Mutations in a minibinder against BadR

The target was the bacterial transcriptional activatory protein BadR.

Target sequence: MMAKKRVATDNAADAKMELANRLFFRLYQCANMLHKTGTRAVEAEGLTTQQWAVLGALSRPTVANGMSVGDLARYLMVSRQNLTGLIGRMERDGHVAVVPDERDRRSRLVTMTKSGRHVWEVLAQPKIRAYYGEVLGDFSINDVTHTLHYLLKILDNMKRLDDGAAGETAATDLE

Starting binder sequence: MDLGEWLEAVRESRGEEALEQVIEAMNWITDDPENFGRVDDAMSAGNWAEMYRLLREAYRRYRREVRRAQ

All structures and outcomes here were predicted rather than measured, and real binding may differ.

1. The double mutation G37S/M43Y was predicted to be deleterious relative to the starting design. In binder helix 3, Gly37 had grazed the target's His149, while Met43 had rested against its Asn142 and Thr145. The new design could not be placed reliably on BadR. The larger side chains may have crowded the interface, but neither could be blamed individually.

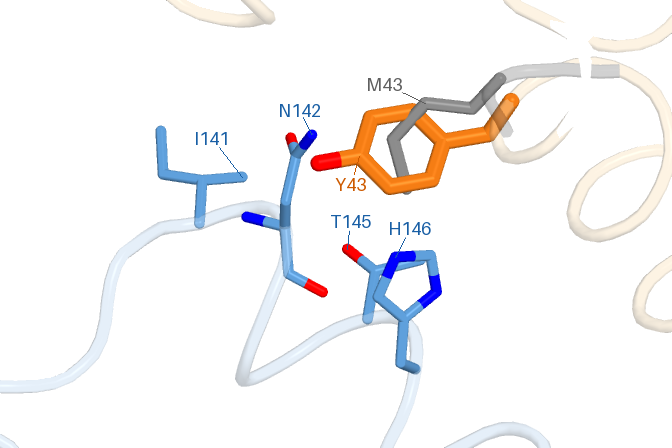
M43Y laid onto the earlier pose, with the old side chain gray, the new one orange, and target Ile141, Asn142, Thr145 and His146 blue. The close-ups each come from a single predicted structure, whose polar contacts are dashed; only those that persist from model to model count as bonds in the text.

2. With T30F, predicted affinity decreased. Thr30, in binder helix 2, had contacted the target's Leu148, and with phenylalanine there the binder's placement became uncertain. An aromatic ring can pair well with leucine, but this site perhaps lacked room for one.

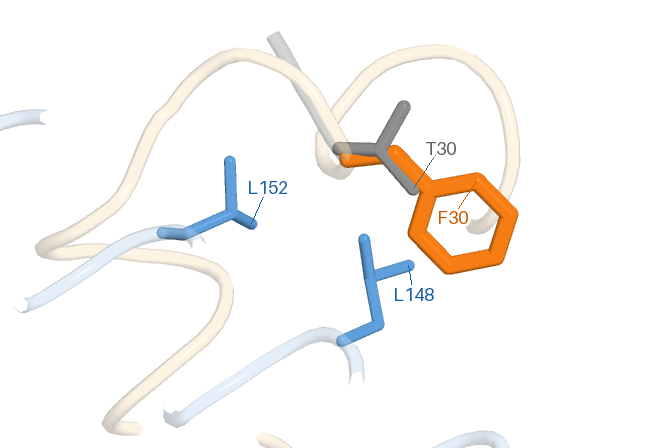
T30F beside target Leu148 and Leu152.

3. The F36N design was predicted to bind worse. Phe36, in binder helix 3, had nestled among the target's Thr145, Leu148, His149 and Leu152. No dependable binding arrangement emerged with asparagine, probably because a small polar amide could not replace the ring's broad nonpolar surface.

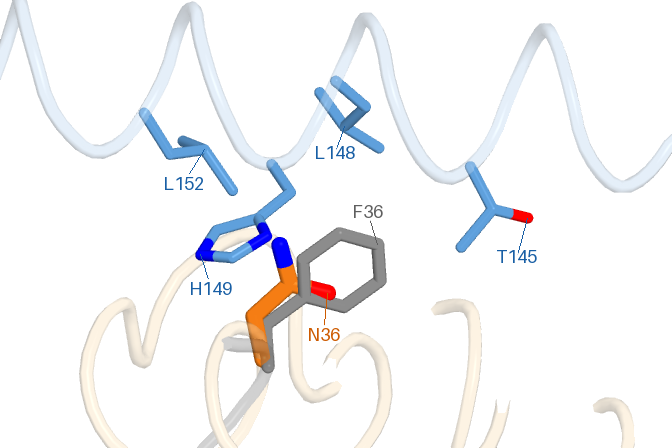
F36N laid onto the earlier pose, with target Thr145, Leu148, His149 and Leu152.

4. S44N was predicted to be deleterious. Ser44, in binder helix 3, had only brushed the target's His146, yet its replacement left the complex poorly defined. So light a contact did not explain the result.

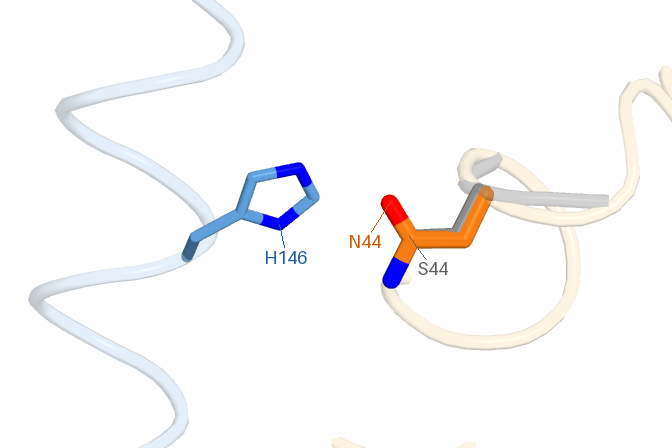
S44N near target His146.

5. Predicted affinity decreased with L3V/M43R, so the starting sequence remained the best design so far. Leu3, in binder helix 1, had touched the target's Ile141 and hydrogen-bonded through its backbone to target Asn142, which binder Met43 also contacted. The mutant had no trustworthy placement. Shortening the leucine, adding a charge at position 43, or both could have been responsible.

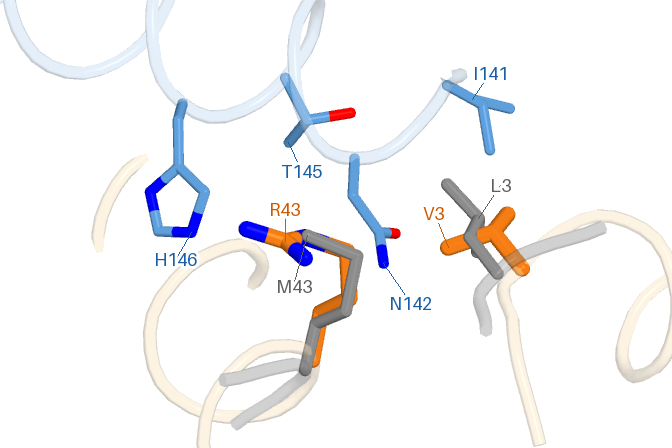
L3V/M43R with target Ile141, Asn142, Thr145 and His146.

6. D40H was predicted to be beneficial and was carried forward. Asp40, in binder helix 3, had lain against the target's Thr145, His146 and His149, hydrogen-bonding to both histidines. His40 still contacted both and kept the bond to His146. Elsewhere, binder Met43 lost target Asn142, while binder Asp31 gained a salt bridge to target Arg60, plus packing and a hydrogen bond with target Tyr75. The benefit may therefore have come from how the whole binder settled.

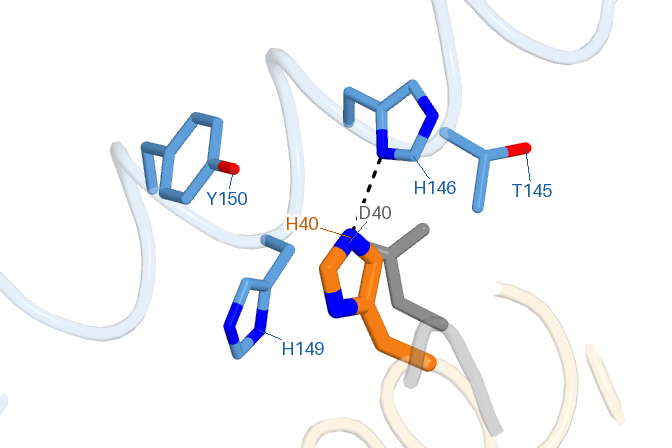
D40H among target Thr145, His146, His149 and Tyr150.

7. Adding D32H increased predicted affinity, and the mutation was kept. Neither aspartate nor histidine at this binder loop position contacted BadR consistently. Tyr62 and Glu65 of binder helix 4, however, newly met the target's Thr62, suggesting an indirect effect.

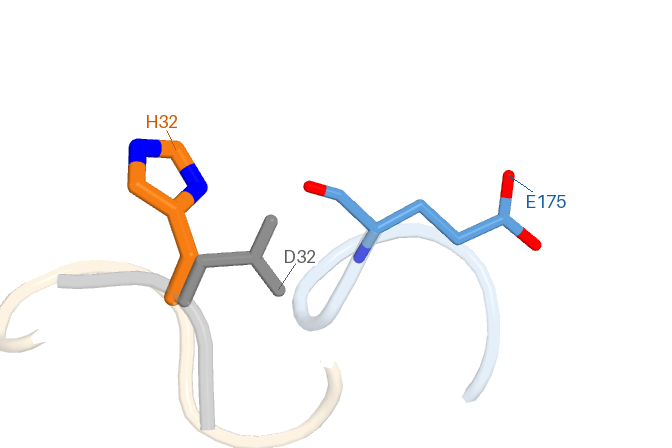
D32H with target Glu175.

8. The T30W design was predicted to bind far worse than the best design so far. Binder Thr30 had lightly touched the target's Leu148 and Leu152, whereas tryptophan pressed against Leu148. Together with T30F, this suggested that the position suited large aromatic residues poorly, even when they found a hydrophobic partner.

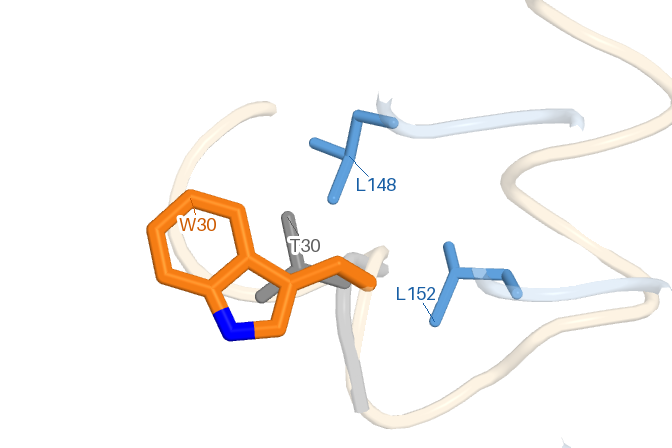
T30W beside target Leu148 and Leu152.

9. I29L brought a large increase in predicted affinity and joined the best design so far. Neither residue, in binder helix 2, made a lasting contact with BadR, so the interface offered no explanation. Leucine favors helices more than the beta-branched isoleucine does, and may have supported the binder's own fold.

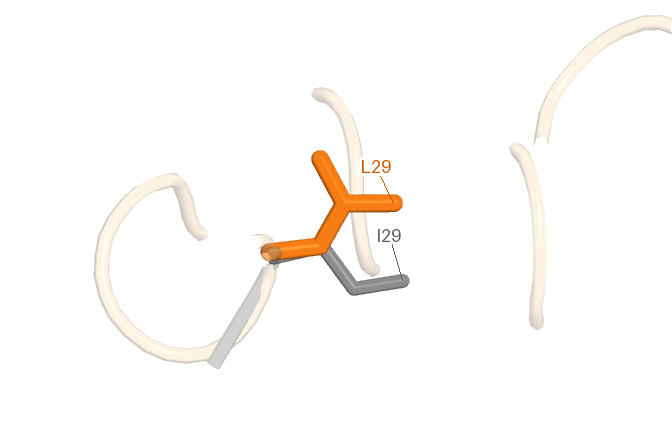
I29L, with no target residue close enough to draw.

10. Q70H was predicted to be neutral and was not retained. At the binder's C-terminus, glutamine had skimmed the target's Ala64, and histidine made fuller contact with it. Extra packing at a presumably mobile chain end seemed to count for little.

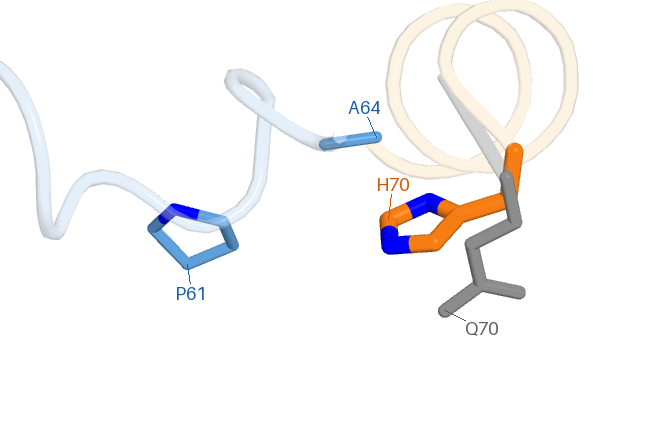
Q70H near target Pro61 and Ala64.

11. Predicted affinity was about the same with R68W, which was set aside. Arg68, in binder helix 4, had made marginal contact with the target's Arg103. Tryptophan found no regular partner, and neighboring binder Ala69 lost its contact with target Thr62, apparently at little cost.

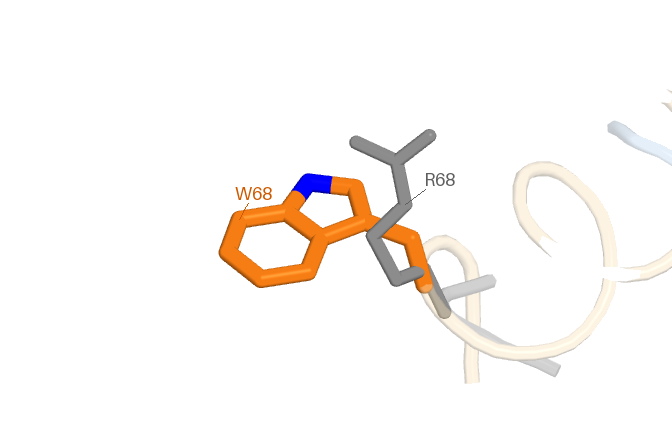
R68W, with no target residue near enough to show.

12. The L3Y design was predicted to bind about equally well, so leucine stayed. Binder Leu3 had contacted the target's Ile141 and Thr145. Tyrosine kept only Ile141 of the two, but preserved the backbone hydrogen bond to target Asn142. Those shared interactions may have been enough.

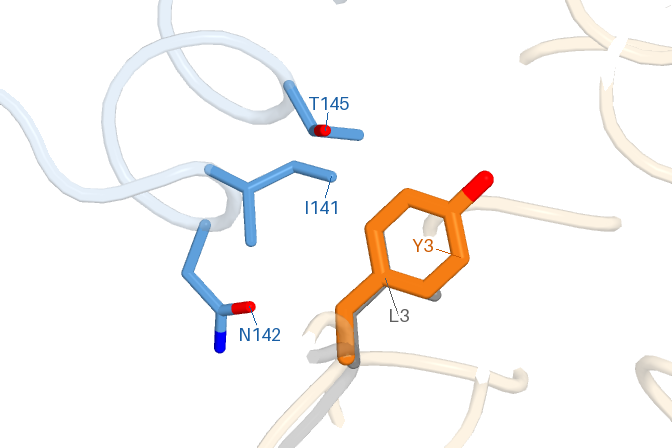
L3Y with target Ile141, Asn142 and Thr145.

13. E34R/S44V was predicted to be beneficial, and both mutations in binder helix 3 were carried forward. Glu34 had lacked a stable partner, whereas Arg34 formed salt bridges with the target's Asp156 and Asp173 and leaned on the latter, despite the like charge of target Arg160 nearby. Val44, like serine, only grazed target His146. Binder Trp28 and His32 also gained contact with target Leu174, and binder Pro33 with target Leu152. Charge pairing was a plausible cause, but neither mutation was tested alone.

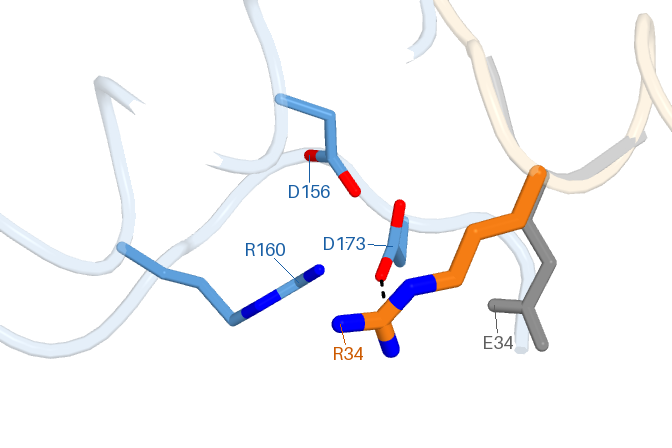
E34R with target Asp156, Arg160 and Asp173.

14. R56M left predicted affinity essentially unchanged and was not adopted. Neither arginine nor methionine at this position in binder helix 4 engaged BadR persistently, which probably explained why removing the charge mattered so little.

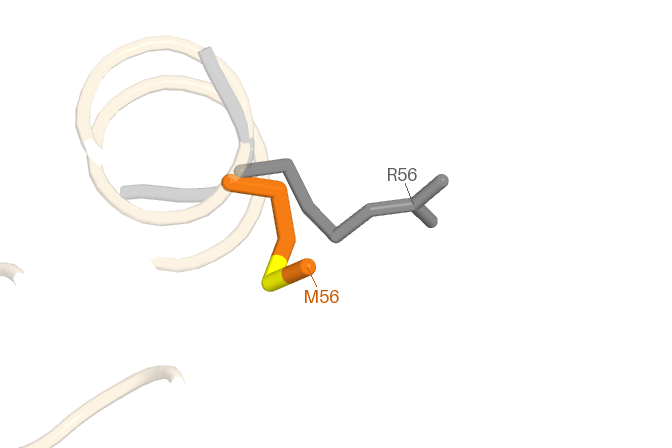
R56M, with no target residue within drawing range.

15. A69S was predicted to be neutral, and alanine was retained. Ala69, at the end of binder helix 4, had rested on the target's Thr62. Serine kept that contact, hydrogen-bonded to the Thr62 backbone, and used its own backbone to bond with target Asn65. Binder Val66 also reached Thr62. The new hydrogen bonds may merely have replaced bonds to water.

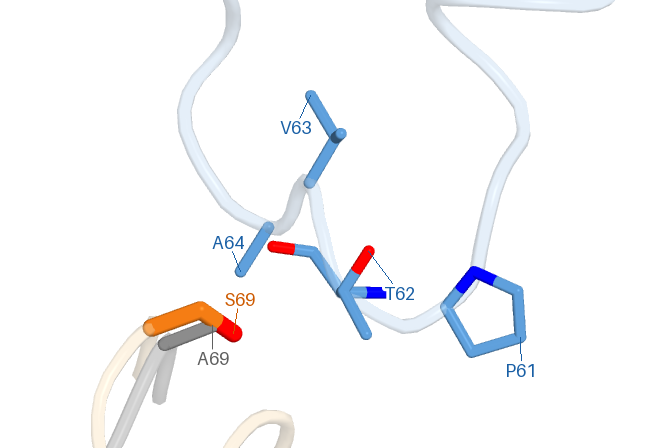
A69S alongside target Pro61, Thr62, Val63 and Ala64.

16. With L29A, predicted affinity decreased sharply, so leucine remained. Binder Leu29 had by now made a glancing contact with the target's Leu174, which alanine did not sustain. Binder Trp28 also lost Leu174, and binder Pro33 lost target Leu152. Because alanine also favors helices, helix preference alone could not account for leucine's advantage. Its size and shape more likely held the neighboring residues in place.

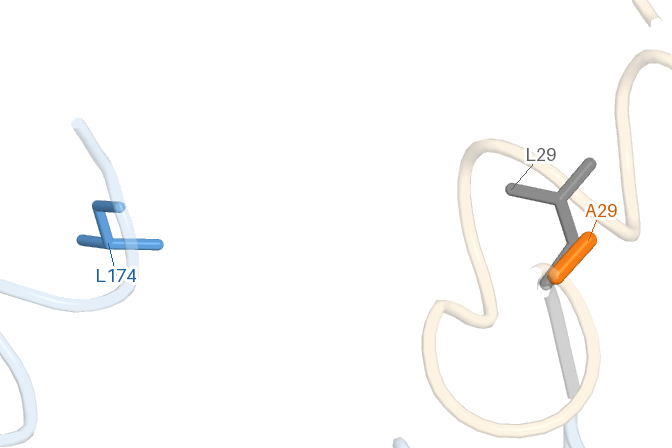
L29A near target Leu174.

17. The R61N design was predicted to bind about as well as the best design so far and was not taken forward. Arg61, in binder helix 4, had lain against the target's Leu174 and hydrogen-bonded to its backbone. The shorter asparagine did neither, and binder Trp28, His32 and Asn35 lost their packing against Leu174 too. These contacts near the target's C-terminus therefore appeared dispensable.

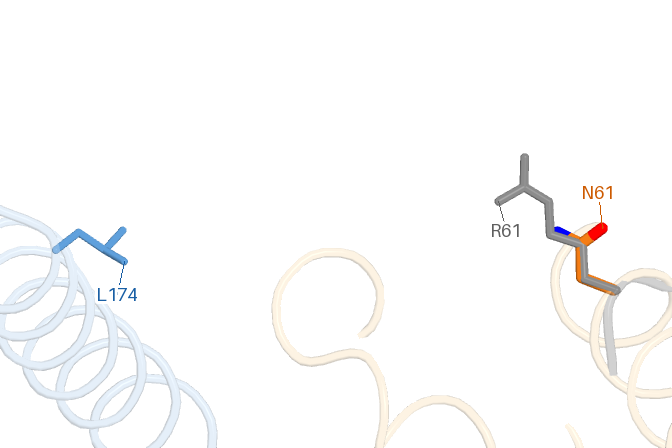
R61N with target Leu174.

The best design overall carried I29L/D32H/E34R/D40H/S44V. It was predicted to bind far better than the starting design, with a confidently modelled interface.

Final binder sequence: MDLGEWLEAVRESRGEEALEQVIEAMNWLTDHPRNFGRVHDAMVAGNWAEMYRLLREAYRRYRREVRRAQ

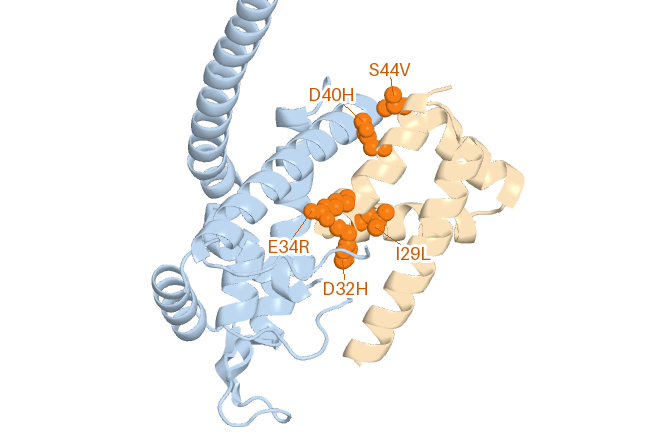
The whole final complex, with BadR pale blue, the binder pale orange and the side chains that differ from the start as orange spheres.

The predictions favored a binder that covered BadR's helical surface from Ile141 to Leu152 with mostly nonpolar side chains. On the binder, that meant phenylalanine at 36, leucine or tyrosine at 3, and a compact threonine at 30. Methionine at 43 also lay on this surface, although its replacements were only tested in pairs. Around this patch, the preferred design set binder His40 against the target's His146 and His149, binder Asp31 against its Arg60 and Tyr75, and binder Arg34, introduced together with Val44, against its Asp156 and Asp173. Binder helix 4 covered the target loop at Pro61 and Thr62.

The predictions also favored leucine at binder position 29, strongly, and histidine at 32, both apparently for indirect reasons. They argued against large aromatics at 30, asparagine at 36 or 44, isoleucine or alanine at 29, and the pairs G37S/M43Y and L3V/M43R. Adding contacts at the binder's C-terminus brought no clear gain in predicted affinity.